Designing a nanobody against ferrous iron transport protein A

How can a binder cover a greasy patch while accommodating the charges around it? This site on ferrous iron transport protein A, from Clostridia, sets methionine, proline and leucine among lysine, arginine and aspartate. All structures and binding outcomes here are computed, and none has been measured.

Target sequence: MPISMATVGTAYTIKKISGNTEVRSHLKSMGFNEGTEVKLITQLDGDVIIHVKESRVAINKDQARHILV

Starting nanobody: QVQLVESGGGLVQTGGSLRLSCAASGRTSSIGLVGWFRQAPGKEREFVSSIDLIDDSTFYANSVKGRFTISRDNAKNTVYLQMNSLKAEDTAVYYCAAILLSSSGKDYNNVGLYWGQGTQVTVSS

Predicted complex (target, then binder):
């Protein structure tokens, strides 16, 4: 499922990063890779705050739709 | 704001097929993601399938891959879930959900994720 539709406060494993090469490269540079564990901290209008690796990262709705868990 | 209405549920035998519809109304041009979820009695809601309405990419839960197909009809503002080779474990209430990707308007205070009311699917042996 897209991370923006996930349950707040639950941990997930990233199954896929979709989108074009630029989008995928950008998300990977922020720590979003297949097999990485993430936790949805907040969701508002498709924008998310995600706990990934040891950081909380804010992702806008256009990027967040490409994180599939 | 957006309203979602599921339809197409019912009673079907194992191995049968059903097509669910998620009809959207309201500010439908803002919808960027649609997903199907299901909840069986006593279980948590689980993801089934999603479609990205911007690039038409689809994603499926492993339990339904090869049996279910998500699609859309933009002219009708409707997303479909074609369910084939149905099994008893597919018995659940099926919900559609939508994410608005252009929610900056003054039409509402804090909405971006919308849910339908659900439609019952029962697979009997």
């Amino acid at each position: 499922m897209p991370i923006s539709m996930a349950t707040v406060g639950t941990a997930y494993t990233i199954k896929k990063i979709s989108g074009n090469t630029e989008v995928r490269s950008h998300l990977k540079s922020m720590g979003f890779n297949e097999g990485t564990e993430v936790k949805l901290i907040t969701q508002l209008d498709g924008d998310v705050i995600i706990h990934v690796k040891e950081s909380r990262v804010a992702i806008n709705k256009d990027q967040a739709r490409h994180i599939l868990v | 704001q957006v309203q979602l209405v599921e339809s197409g549920g019912g009673l079907v035998q194992t191995g049968g097929s059903l097509r669910l519809s998620c009809a959207a109304s309201g500010r439908t041009s803002s919808i960027g993601l649609v997903g199907w979820f299901r909840q069986a009695p006593g279980k948590e809601r689980e993801f089934v399938s999603s479609i990205d309405l911007i690039d038409d990419s689809t994603f499926y839960a492993n339990s339904v891959k090869g049996r279910f197909t998500i699609s859309r009809d933009n002219a009708k503002n409707t997303v479909y879930l074609q369910m084939n080779s149905l099994k008893a474990e597919d018995t659940a209430v099926y919900y559609c959900a939508a994410i608005l990707l252009s929610s900056s308007g003054k039409d509402y205070n804090n909405v971006g994720l919308y849910w339908g009311q659900g439609t019952q699917v029962t697979v009997s042996s």

Numbering runs sequentially along each chain, with no antibody scheme. Every change is made to the binder, starting from the best design so far, called the current lead.

In the first trial, should Ile54Thr + Leu113Asn bind worse than the starting design? Prediction: yes, far worse. The binder's Ile54, in CDR2, rests against target Arg65, and its Leu113, in CDR3, against target Met5. The variant has no reliable pose. Both replacements trade hydrocarbon for polar groups, and either could be responsible.

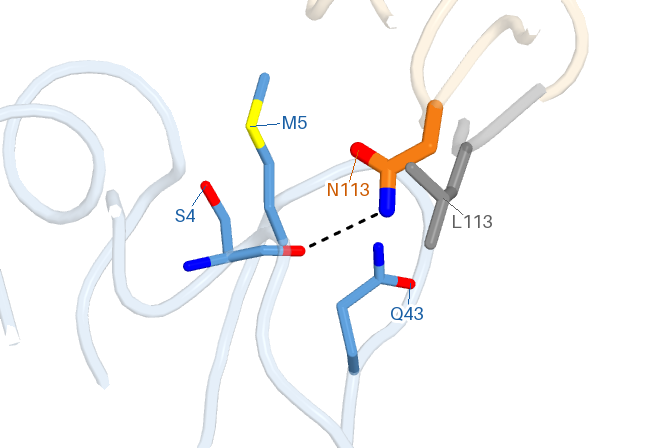
Leu113Asn, with the old side chain gray, the new one orange, and target Ser4, Met5 and Gln43 blue. Only one of the repeated predictions is pictured each time, with dashes for its possible hydrogen bonds; the text follows the consensus of the predictions, so the two can differ.

Does Gly35Leu leave affinity intact? Prediction: no, it drops sharply. This CDR1 glycine only grazes target Met5, and with leucine the complex becomes uncertain. Glycine has no side chain, so it may leave room that the methionine needs.

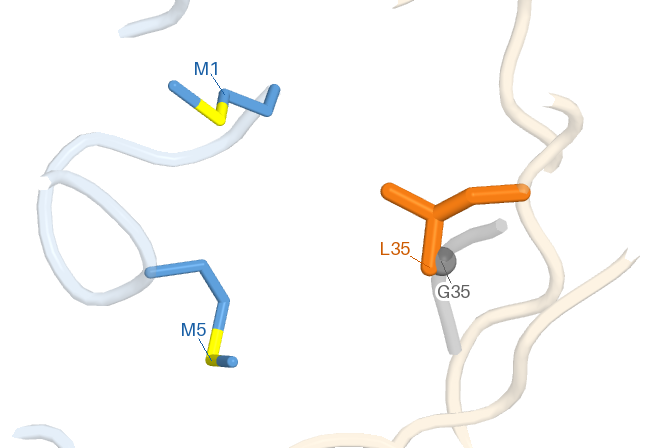
Gly35Leu near target Met1 and Met5.

Is binding lower or higher after Val34Tyr? Prediction: much lower. The binder's neighboring Val34 also just brushes target Met5, and no convincing pose emerges with tyrosine. So light a contact explains little, though the large ring might disturb the nanobody's own packing.

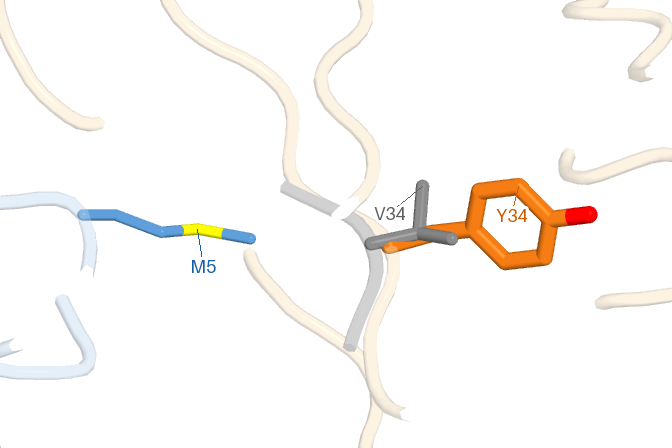
Val34Tyr overlaid on the earlier pose, beside target Met5.

Should Leu101Glu + Gly112Ala bind worse than the current lead? Prediction: yes, worse. In CDR3, Leu101 lies against target Lys61 and Arg65, while Gly112 skims target Asp45. Glutamate might seem suited to those positive neighbors, but the variant cannot be placed reliably, and the two changes cannot be separated.

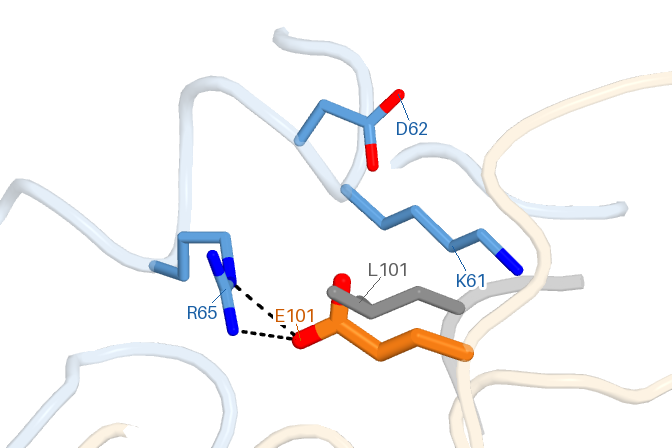
Leu101Glu near target Lys61, Asp62 and Arg65.

Does affinity survive Ile54Arg? Prediction: no, it falls. Isoleucine offers a nonpolar surface to target Arg65, whereas arginine brings a like charge. Repulsion could explain why the pose is now unresolved.

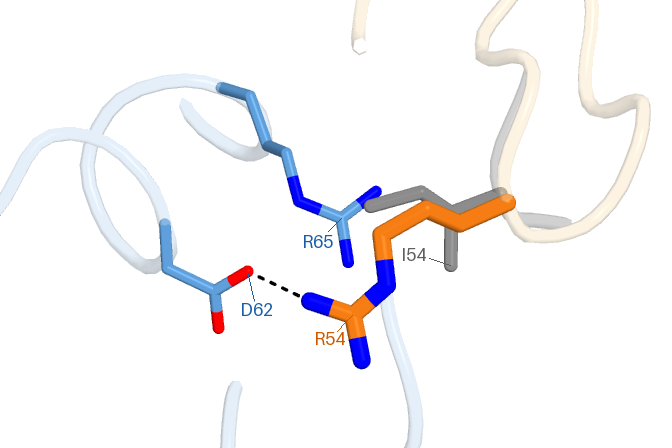
Ile54Arg beside target Asp62 and Arg65.

Is binding weaker or stronger with Asp52Tyr + Leu100Tyr? Prediction: far weaker. Asp52 in CDR2 forms a salt bridge with target Arg65, and Leu100 in CDR3 lightly touches target Asp45 and Lys61. The variant finds no dependable pose. Losing the charge pair is a plausible cause, but so is added bulk.

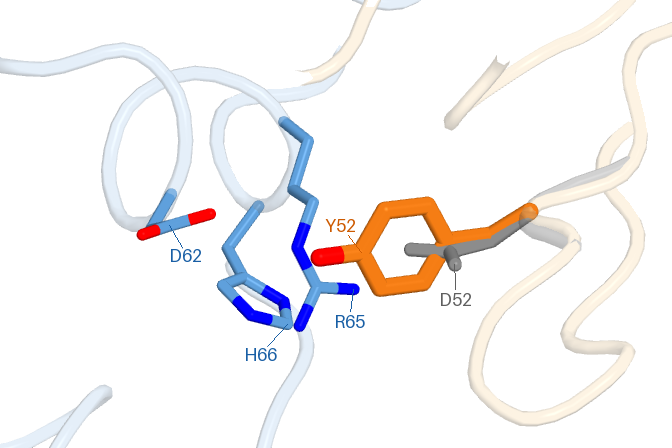
Asp52Tyr overlaid on the earlier pose, near target Asp62, Arg65 and His66.

Would Ile99Val + Asn110Leu bind worse than the current lead? Prediction: yes, by a wide margin. In CDR3, Ile99 sits against target Ser4 and Met5, while Asn110 grazes target Leu44 and Asp45. One change shortens a packing side chain and the other removes a polar amide; together they leave the pose uncertain.

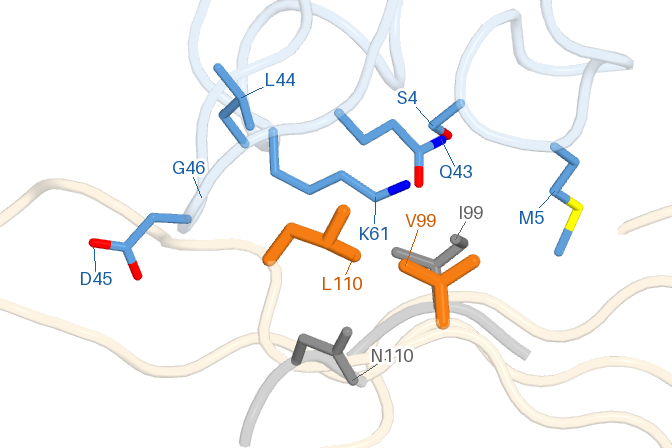
Ile99Val + Asn110Leu with target Ser4, Met5, Gln43 to Gly46, and Lys61.

Does Val111Asn preserve affinity? Prediction: affinity actually increases. Valine at this CDR3 position hardly reaches target Asp45, but asparagine makes a backbone-to-backbone hydrogen bond with it. Since the bond joins main chains, the benefit may come from how asparagine lets the loop settle. This variant becomes the current lead.

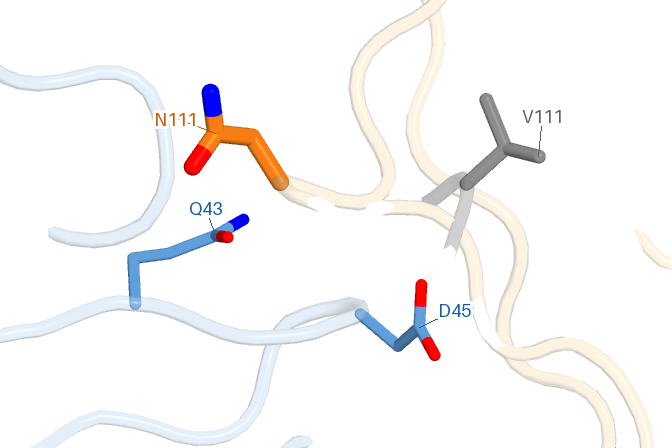
Val111Asn near target Gln43 and Asp45, with the old binder overlaid on the new pose.

Is binding lower or higher after Ser50Asp? Prediction: much lower. The small CDR2 serine nestles against target Pro2, and aspartate yields no trustworthy pose. Burying a charge against proline's nonpolar ring is probably costly.

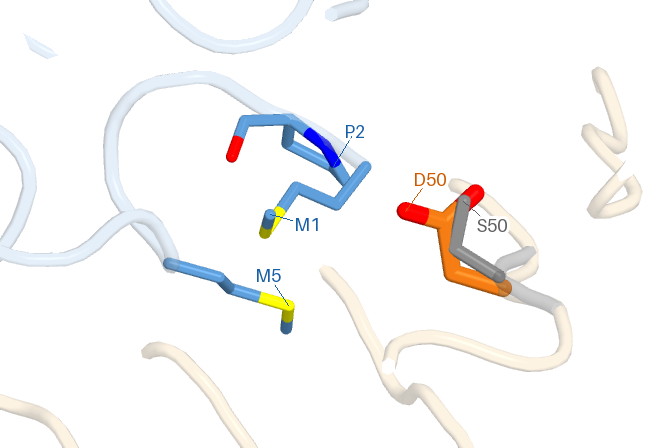
Ser50Asp overlaid on the earlier pose, near target Met1, Pro2 and Met5.

Should Phe59Val bind worse than the current lead? Prediction: yes, far worse. This CDR2 ring covers target Lys15, Lys16 and Leu68; even lysine offers a hydrocarbon stem to lean on. Valine is probably too short to span them, and the complex is no longer well defined.

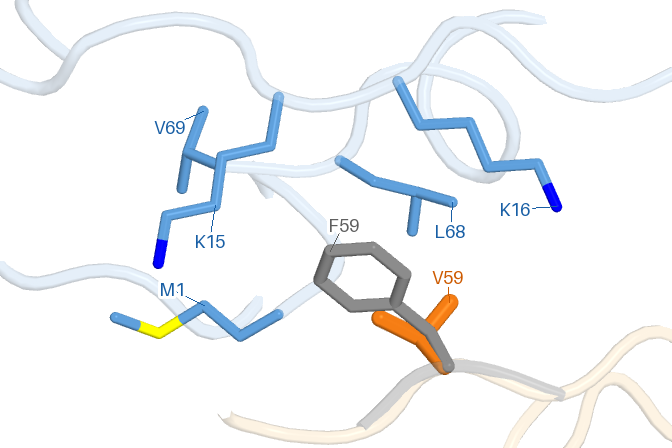
Phe59Val overlaid on the earlier pose, with target Met1, Lys15, Lys16, Leu68 and Val69.

Is affinity intact after Ser102Lys? Prediction: no, it drops steeply. The CDR3 serine makes only glancing contact with target Lys61, and the variant has no settled pose. A second long, positive side chain may crowd or repel that lysine.

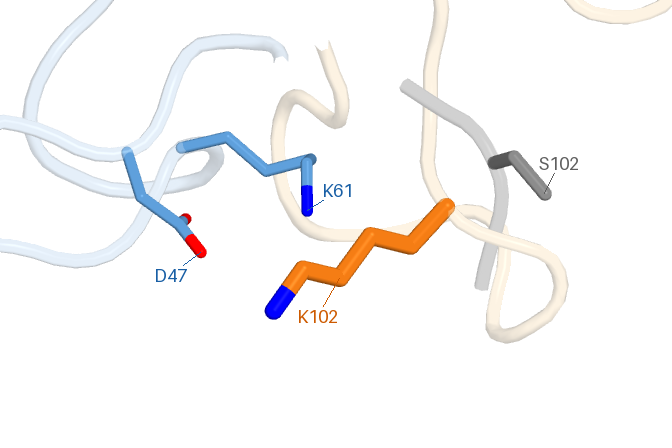
Ser102Lys overlaid on the earlier pose, near target Asp47 and Lys61.

Does Leu101Asp lower or raise binding? Prediction: it raises it. Leucine's packing against target Lys61 gives way to a backbone hydrogen bond with that residue, although binder Ile54 loses touch with target Arg65. A negative charge may suit these positive surroundings, even without a salt bridge. The current lead now carries Asp101 and Asn111.

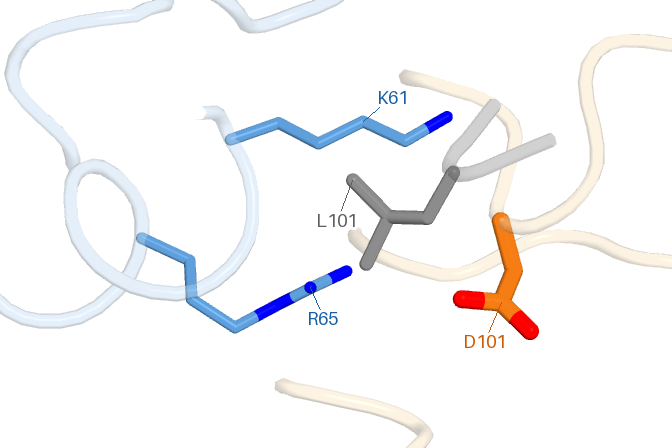
Leu101Asp beside target Lys61 and Arg65.

Should Ile99Val + Asn111Gln bind worse than the current lead? Prediction: yes, much worse. Binder Ile99 contacts target Ser4, Met5 and Gly46, whereas valine keeps only Met5. Glutamine retains asparagine's hydrogen bonds to target Gln43 and Asp45 and its packing on Leu44, and binder Asp101 even gains a salt bridge with target Arg65. The lost packing is a suspect, but Ile99Val is not tested alone.

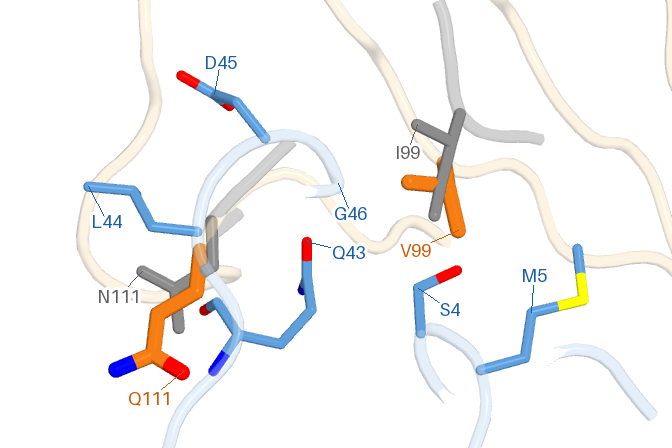
Ile99Val + Asn111Gln with target Ser4, Met5 and Gln43 to Gly46.

Does Tyr108Lys leave affinity intact? Prediction: yes, it is about the same. Neither side chain at this CDR3 position makes lasting contact with the target, which may explain the tolerance. The current lead keeps tyrosine.

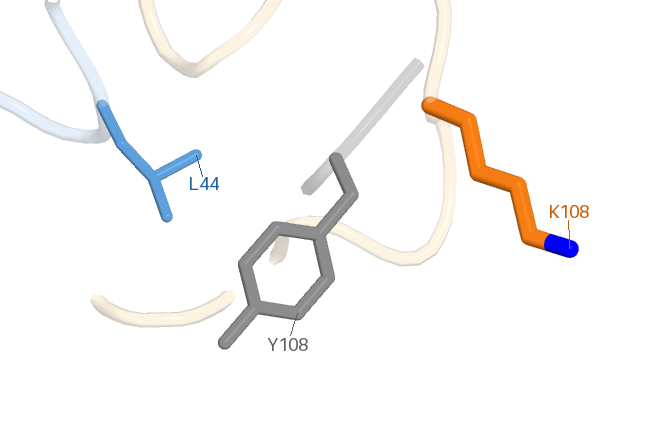
Tyr108Lys with target Leu44.

Is binding lower or higher after Ser104Gly + Asn111Gln? Prediction: lower. Position 104 in CDR3 has no stable target contact before or after, and glutamine again preserves asparagine's partners. Binder Ile54 regains target Arg65, while binder Ser102 and Gly112 add backbone hydrogen bonds to target Lys61 and Asp45, respectively. The contacts do not explain the decline.

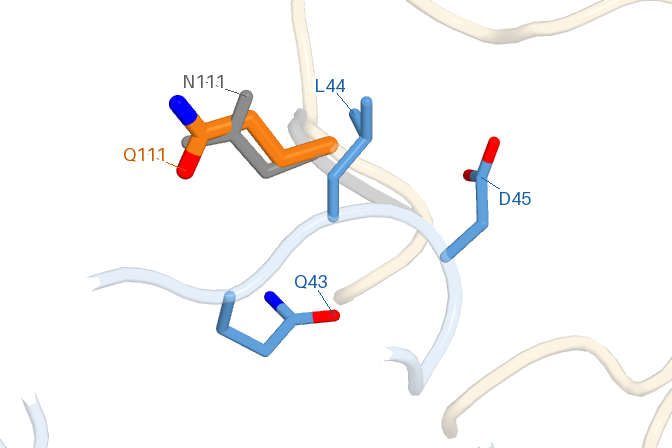
Asn111Gln beside target Gln43, Leu44 and Asp45.

Would Asp52Leu + Asp55Tyr bind worse than the current lead? Prediction: yes, far worse. In CDR2, Asp52 pairs with target Arg65, while Asp55 here just brushes target His66. With both acids gone, no credible pose remains. This again suggests that the arginine needs a negative partner, though neither change is isolated.

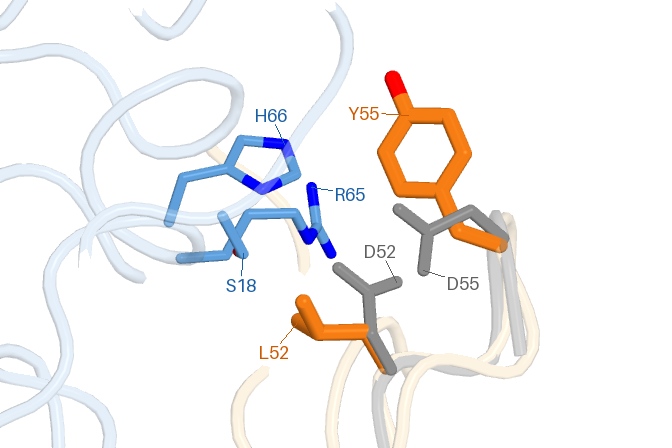
Asp52Leu + Asp55Tyr overlaid on the earlier pose, near target Ser18, Arg65 and His66.

Does affinity hold up after Asp101Leu + Tyr108Lys? Prediction: it actually increases. The binder's restored leucine keeps the backbone hydrogen bond to target Lys61 and adds packing against it. Binder Ile54 returns to target Arg65, and binder Asp55 forms a salt bridge there, while Lys108 has no persistent target contact. Both changes are kept. Separately, Tyr108Lys is neutral and leucine trails aspartate alongside Tyr108, so the gain seems to depend on the combination.

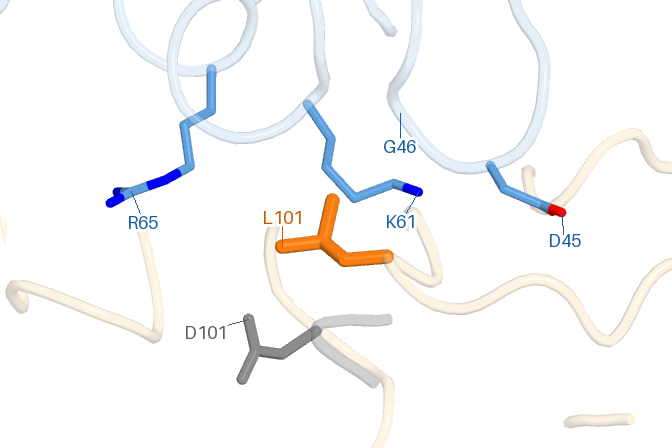
Asp101Leu with target Asp45, Gly46, Lys61 and Arg65.

This last variant is the best overall. It differs from the start by Tyr108Lys + Val111Asn, has a confidently modelled interface, and is predicted to bind far better.

Final nanobody: QVQLVESGGGLVQTGGSLRLSCAASGRTSSIGLVGWFRQAPGKEREFVSSIDLIDDSTFYANSVKGRFTISRDNAKNTVYLQMNSLKAEDTAVYYCAAILLSSSGKDKNNNGLYWGQGTQVTVSS

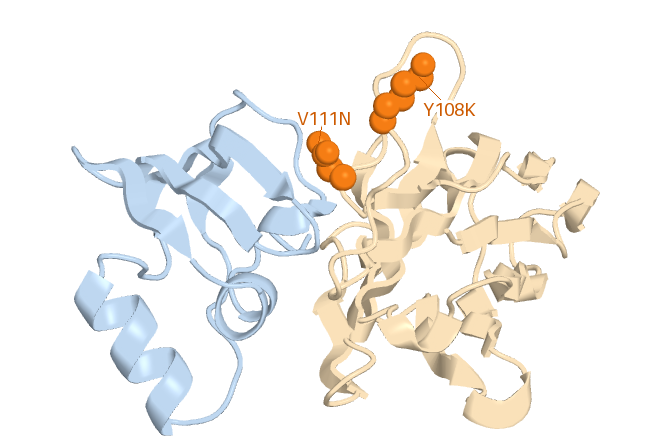
The final complex, with the target pale blue, the binder pale orange, and side chains that differ from the start as orange spheres.

What does this target want from a binder? The predictions favor nonpolar cover for its Met1, Pro2 and Met5, supplied by binder Leu33, Phe37, Phe47 and Ile99, with small residues at binder positions 35 and 50. They favor a broad ring, binder Phe59, across target Lys15, Lys16 and Leu68. Target Arg65 is held by both charge and packing, from binder Asp52, Asp55, Ile54 and Leu33. Binder Asn111 and Gly112 make backbone hydrogen bonds along the target's Gln43 to Asp45 stretch. Opposite target Lys61, binder position 101 accepts leucine or aspartate depending on context, with leucine preferred alongside Lys108.

The predictions argue against bulk at binder positions 34 and 35, an acid at 50, a shorter side chain at 59, and positive charge at 54 or 102. More tentatively, since the evidence comes from paired changes, they discourage removing Asp52, shortening Ile99 or lengthening Asn111.